# Residue replacements in a nanobody designed against a DUF2508 protein

A tyrosine, set among the acidic and polar side chains of a helix, was the lone aromatic residue in the site studied here. The site belonged to a DUF2508 domain-containing protein from Bacillota, and the binder was a nanobody of 126 residues.

Target sequence: MVSGLMENEREKNHSAEMSLPESIEQARREWQDAQDYYNTVTDKDLIDHAAYMIQAAEKKYIYLMKRARAEGIVNSKYTTSEH

Starting nanobody sequence: QVQLVESGGGLVQAGDSLRLSCAASGRDDDVLADGWFRQALGKEREFVAVIYRVAGFTYYTDSVKGRFTISRDNAKNTVYLQMNSLKPEDTAVYYCARRRRSRSGSPESASSYDYWGQGTQVTVSS

Co-folded model of the target and the binder:
Amino acid sequence: MVSGLMENEREKNHSAEMSLPESIEQARREWQDAQDYYNTVTDKDLIDHAAYMIQAAEKKYIYLMKRARAEGIVNSKYTTSEH
Amino acid sequence: QVQLVESGGGLVQAGDSLRLSCAASGRDDDVLADGWFRQALGKEREFVAVIYRVAGFTYYTDSVKGRFTISRDNAKNTVYLQMNSLKPEDTAVYYCARRRRSRSGSPESASSYDYWGQGTQVTVSS
């Protein structure tokens, strides 16, 4: 295994504290926070900073979603039997 | 199903400090932000400060910038307002408020908040 720090979150049972699905949800909420904050600040220097924070949160979310798809974790939870 | 309880108010002199606490109980799974508002006698409730739940951004009304600090202790499910260099103009009932992620609008608007505490009186004498 090459990803030692991330391995403990991969494919652990759902009772583990920071599973990959939980990390995805936290990243989504970080992204929402940054978007709401960006819409709130009026200082031009803070607006630029907030814009960078949105981009960083978005990239973190996208990375975690790609990892979940590669591991099959998120898709297996939502698959219906009709297909 | 959410209760917010403020504490730490009181009577102090100008230049003093106070720390307000807002202890929360009940559901905690859909929170966007926690904020502080205040209402002076005969005036409308006004925004003081907000802290975002996950990202931790803070934002303050201009009249308290540099004097007040909002913070959160996740382990205690408690939001604080540290108020330094208090002025008589800071005299008000202070309310904590909680905003869910489904709620739209500005964090400065009271109508953007779903849950409110009972308030704690802060009185600053000259």
């Amino acid at each position: 295994m090459v990803s030692g720090l991330m391995e403990n979150e991969r494919e652990k049972n759902h009772s583990a504290e920071m599973s990959l699905p939980e990390s995805i949800e936290q990243a989504r909420r970080e992204w929402q926070d940054a978007q709401d904050y960006y819409n709130t600040v009026t200082d031009k220097d803070l607006i630029d900073h907030a814009a960078y924070m949105i981009q960083a949160a978005e990239k973190k979310y996208i990375y975690l979603m790609k990892r979940a798809r590669a591991e099959g974790i998120v898709n297996s939870k939502y698959t219906t039997s009709e297909h | 199903q959410v209760q917010l309880v403020e504490s730490g108010g009181g009577l102090v002199q100008a230049g003093d400090s106070l720390r307000l606490s807002c202890a929360a109980s009940g559901r905690d799974d859909d929170v966007l932000a926690d904020g502080w508002f205040r209402q002076a006698l005969g005036k409308e409730r006004e925004f003081v400060a907000v802290i975002y739940r996950v990202a931790g951004f803070t934002y303050y009304t201009d009249s308290v910038k540099g004097r007040f600090t909002i913070s959160r202790d996740n382990a205690k499910n408690t939001v604080y307002l540290q108020m330094n260099s208090l002025k008589p103009e800071d005299t008000a009932v202070y309310y904590c408020a909680r905003r869910r992620r489904s709620r739209s609008g500005s964090p400065e608007s009271a109508s953007s908040y779903d849950y409110w505490g009972q308030g704690t009186q802060v009185t600053v004498s000259s």

Every structure and every effect on binding below was a computational prediction, plausible perhaps, but never measured. Residues were numbered sequentially along each chain, not by an antibody convention.

The starting design used all three complementarity-determining regions (CDRs). CDR1 lay against target R29 and D33, CDR2 stretched from R29 to V41 and across to M53, and CDR3 formed salt bridges with D33 and D36. Each step was made on the running best, the most favored design up to that point.

## Y52R

The first step put arginine in place of Y52 in CDR2, which rested on target D33, D36 and Y37 and hydrogen-bonded to D36. Predicted binding by the Y52R variant trailed far behind that of the running best. The variant could not be placed reliably on the target. Although arginine might seem a natural partner for aspartates, its charge apparently could not make up for the lost ring.

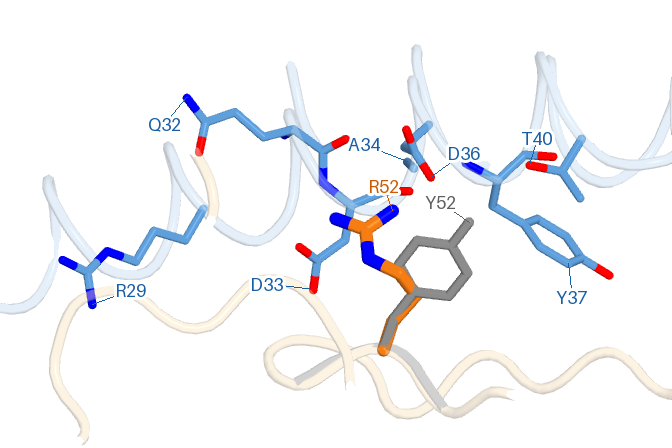
Y52R laid onto the earlier design's pose, with the old side chain gray, the new one orange, and target R29, Q32, D33, A34, D36, Y37 and T40 blue. These views use one predicted model apiece and draw its polar contacts as dashes; only those that persist from model to model count as bonds in the text.

## Y52W

The same tyrosine, lying over target D33, D36 and Y37, was next exchanged for tryptophan. The variant's computed affinity was higher, and it became the running best. W52 kept those contacts, including the hydrogen bond to D36, and also reached target T40. The indole probably helped by offering a broader surface while still carrying a hydrogen-bond donor.

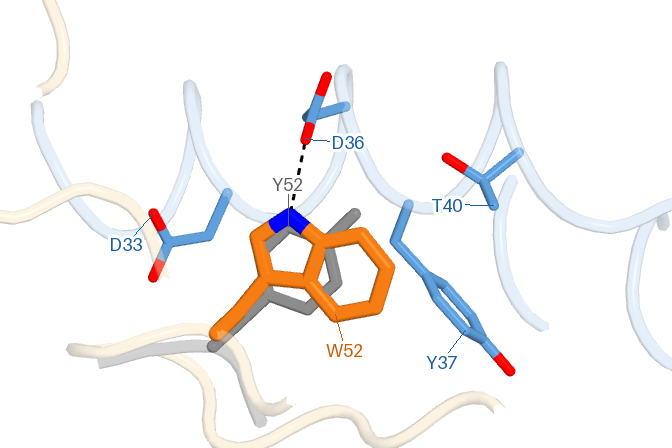
Y52W beside target D33, D36, Y37 and T40.

## R53V

The binder was changed by R53V, at a CDR2 residue that only grazed target D33. What followed for predicted binding was essentially no net effect, and the replacement was not kept. Valine grazed D33 in turn, while binder D29 regained a backbone hydrogen bond to target R29 seen in the starting design. Neither side chain seemed to contribute much here.

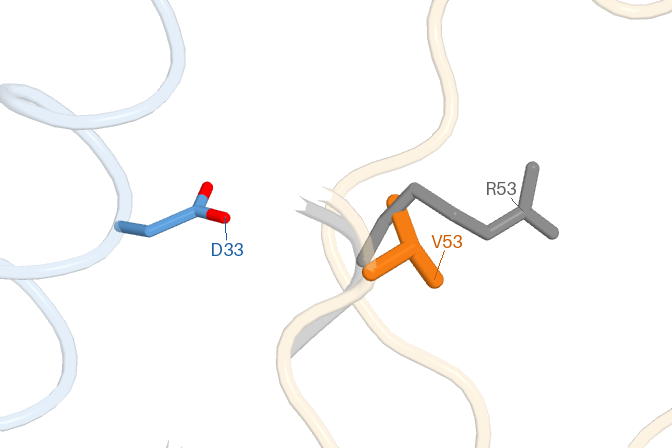
R53V near target D33.

## R99K and E108Q

This step paired two CDR3 replacements, R99K and E108Q. R99 had formed a salt bridge with target D36, whereas E108 had no lasting contact. The pair was predicted to be affinity-enhancing, and both were carried forward.

K99 made no consistent contact in this model, but Q108 lay against target T40 and hydrogen-bonded to its backbone. Binder Y59 also reached target L46, and binder P107 met target D36. Removing a negative charge near an acidic surface, and adding an amide donor, may have helped, although neither replacement was tested alone.

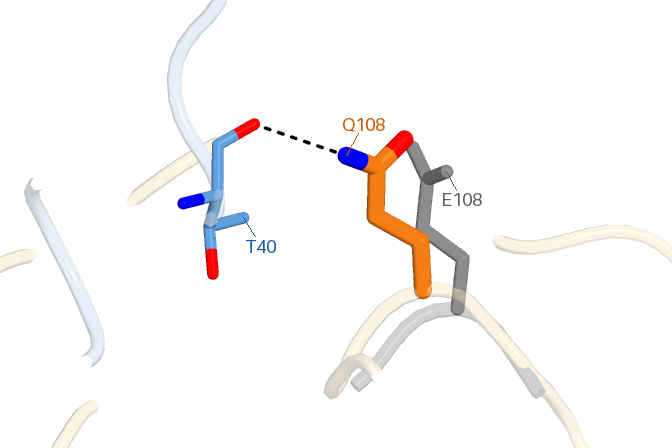
E108Q beside target T40.

## L32D

Aspartate replaced L32 in CDR1, which at this stage only brushed target D33 and D36. Modelled engagement of the target waned sharply, so leucine stayed. The new carboxylate sat close to both target aspartates, and target D36 lost its hydrogen bond with binder W52 and its contact with binder P107. Repulsion between like charges probably unsettled the neighboring interface.

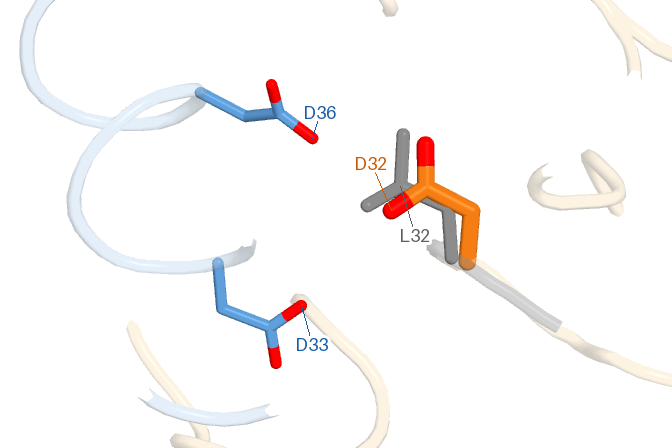
L32D with target D33 and D36.

## Y59P

Y59 in CDR2, which covered target T40, V41 and L46, was changed to proline. All told, the variant was expected to bind far more weakly, and it was set aside. No dependable model of the complex emerged. Proline lacks both the aromatic ring and a backbone NH, so lost packing or a distorted strand could have been responsible.

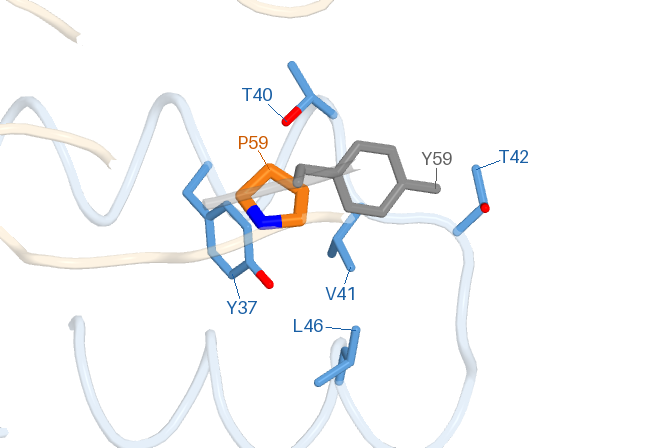
Y59P with target Y37, T40, V41, T42 and L46.

## F57M

Methionine was substituted for F57, a CDR2 residue nestled against target D33, A34, Y37 and M53. Predicted binding fell far short of that of the running best. M57 still touched D33, Y37 and M53 but not A34, and binder P107 parted from target D36. A flexible chain presumably filled this largely nonpolar patch less well than a flat ring.

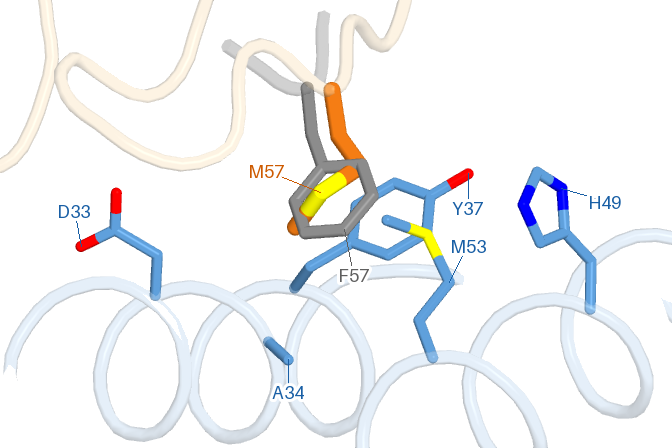
F57M among target D33, A34, Y37, H49 and M53.

## F57I

Isoleucine was then tried in place of F57 and its contacts with target D33, A34, Y37 and M53. Compared with that of the running best, the variant's computed affinity was much lower. Its position on the target was uncertain. Hydrophobicity alone appeared insufficient, perhaps because a short, branched side chain could not span the patch.

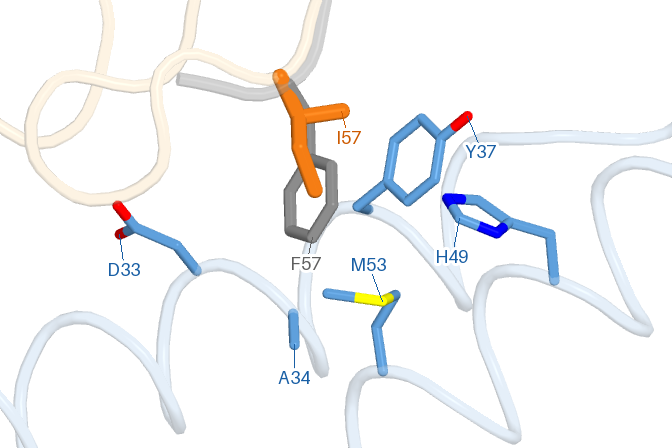
F57I laid onto the earlier design's pose, with target D33, A34, Y37, H49 and M53.

## V54N

The binder was altered by V54N in CDR2, where valine leaned on target R29 and E30 and hydrogen-bonded through its backbone to D33. What followed was a predicted impairment of binding, and valine was retained. N54 preserved these contacts and added a backbone hydrogen bond to target Q26, so the contacts did not explain the loss. One possibility was the cost of removing water from a polar amide.

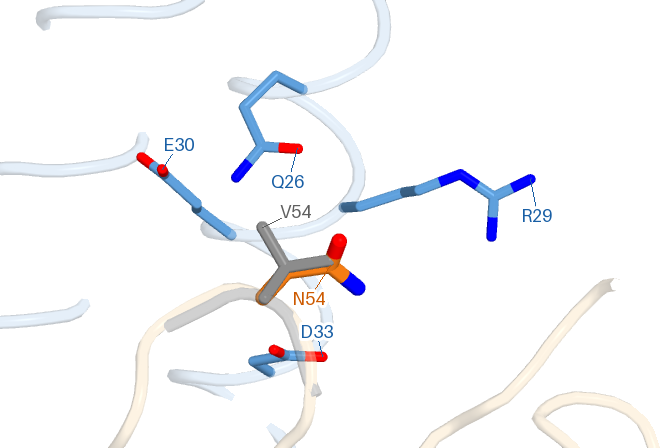
V54N beside target Q26, R29, E30 and D33.

## V54K

Lysine next took the place of V54, adjoining target R29, E30 and D33. The prediction marked V54K as strongly affinity-reducing, and it was dropped. No trustworthy arrangement of the complex was found. Its length or its charge near target R29 may have interfered, and together with V54N it suggested a preference for a small nonpolar residue.

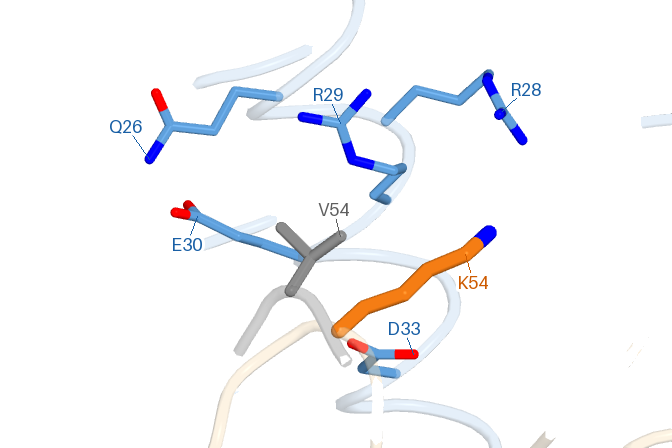
V54K with target Q26, R28, R29, E30 and D33.

## P107G

P107 in CDR3, then resting on target D36, was replaced by glycine. Modelled engagement of the target intensified, and the variant became the running best. G107 made a backbone hydrogen bond to target T40. Elsewhere, binder L32 settled onto target D33 and binder Y59 hydrogen-bonded to the backbone of target T42 and D43, although Q108 no longer packed against T40. Glycine restores a backbone NH and allows conformations closed to proline, which may have let the binder sit better against the target's loop.

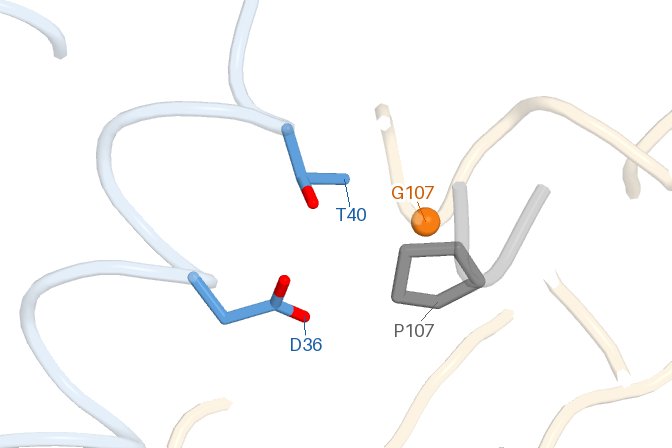
P107G beside target D36 and T40.

## W52Q

Glutamine was substituted for W52, which spanned target D33, D36, Y37 and T40 and hydrogen-bonded to D36. Overall, the variant was predicted to bind much more weakly, and tryptophan remained. The complex could not be modelled with confidence. Since glutamine can also donate a hydrogen bond, the missing aromatic surface was the likelier cause.

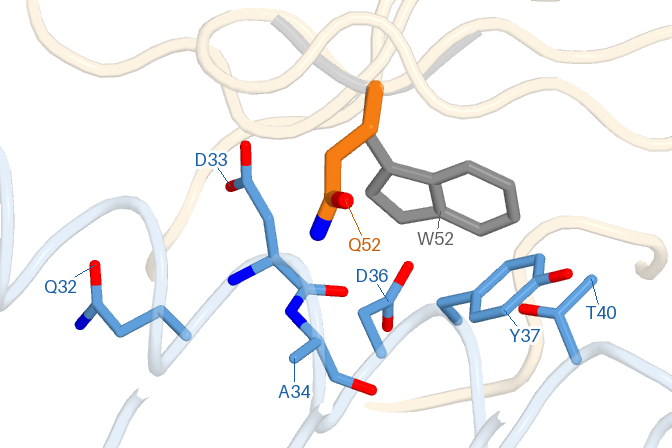
W52Q laid onto the earlier design's pose, with target Q32, D33, A34, D36, Y37 and T40.

## F57Y

F57Y added a hydroxyl to the ring lying against target D33, A34, Y37 and M53. Computed binding by this variant resembled that of the running best, which kept phenylalanine. Y57 touched the same residues, suggesting that the ring did the work and the hydroxyl was merely tolerated.

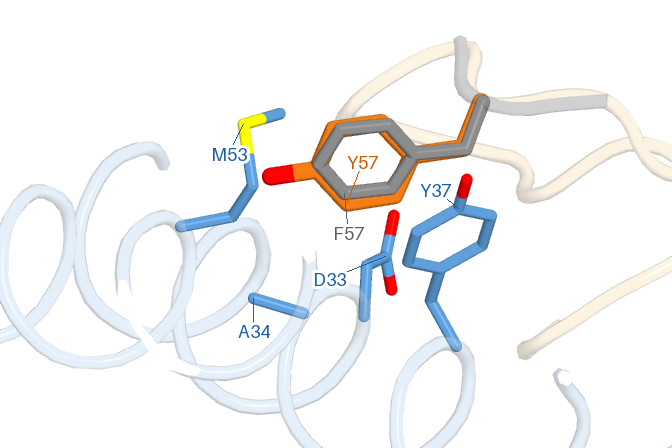
F57Y among target D33, A34, Y37 and M53.

## F57K

F57, still seated on target D33, A34, Y37 and M53, was changed to lysine. The variant's expected affinity was far below that of the running best. It had no well-defined placement on the target. Any attraction to D33 was probably outweighed by losing the ring and bringing a charge onto nonpolar neighbors.

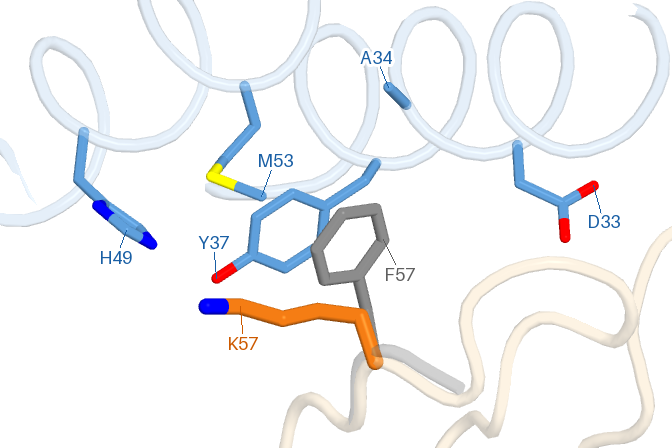
F57K laid onto the earlier design's pose, with target D33, A34, Y37, H49 and M53.

## W52P

The binder was changed by W52P, at the residue covering target D33, D36, Y37 and T40. Severe impairment of predicted binding followed, and the variant was discarded. No reliable binding geometry was obtained. Proline offered neither an aromatic face nor a donor for D36, and it may also have bent CDR2.

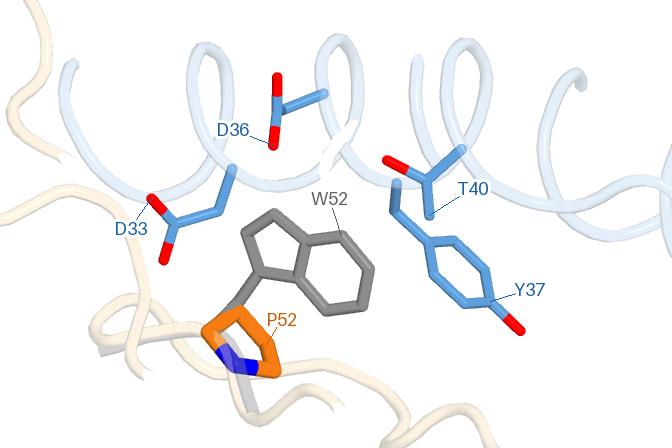
W52P laid onto the earlier design's pose, with target D33, D36, Y37 and T40.

## F57M on the P107G background

Methionine again replaced F57 over target D33, A34, Y37 and M53, now in a binder carrying G107. The replacement was computed to be strongly affinity-reducing and was not adopted. This time the variant could not be positioned with any certainty. The change in CDR3 had apparently not relieved the need for a ring at position 57.

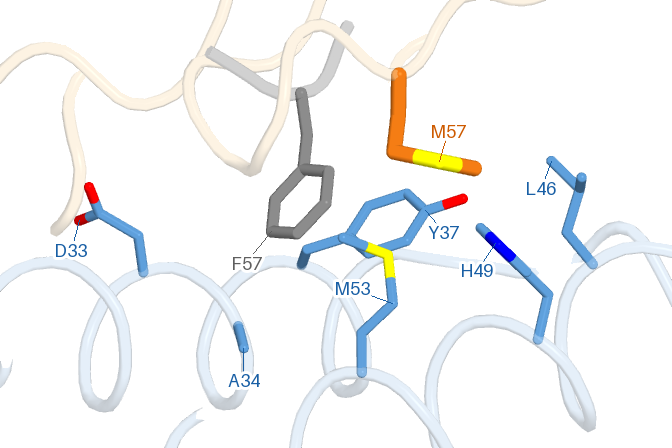
F57M with target D33, A34, Y37, L46, H49 and M53.

## Y52W, R99K, P107G and E108Q together

The best design overall carried these four replacements. Its interface was modelled with confidence, and its predicted binding far surpassed that of the starting design.

Final nanobody sequence: QVQLVESGGGLVQAGDSLRLSCAASGRDDDVLADGWFRQALGKEREFVAVIWRVAGFTYYTDSVKGRFTISRDNAKNTVYLQMNSLKPEDTAVYYCARKRRSRSGSGQSASSYDYWGQGTQVTVSS

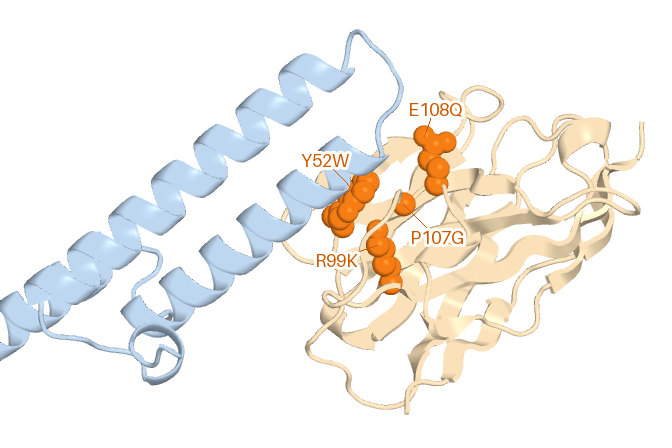
The final complex, with the target pale blue, the binder pale orange and the side chains that differ from the start as orange spheres.

In this model, binder K99 did form a salt bridge with target D36, as did framework K65 with target D43 and binder R101 with target D33. Binder Y59 and Q108 both hydrogen-bonded to target T42.

The predictions favored an interface carried by aromatic residues in CDR2, despite the acidity of the site. Binder position 52 did best with tryptophan, a broad ring bearing a donor for target D36, and position 57 with phenylalanine or tyrosine against target A34, Y37 and M53. Tyrosine was preferred at 59, although only proline was compared, and a compact valine at 54. In CDR3, the predictions favored glycine at 107 and, as a pair, lysine at 99 and glutamine at 108, with G107 and Q108 hydrogen-bonding to the end of the target helix. They disfavored a negative charge at binder position 32, polar or charged residues at 54, proline at 59, and every nonaromatic residue tried at 52 or 57, even those whose positive charge complemented the target.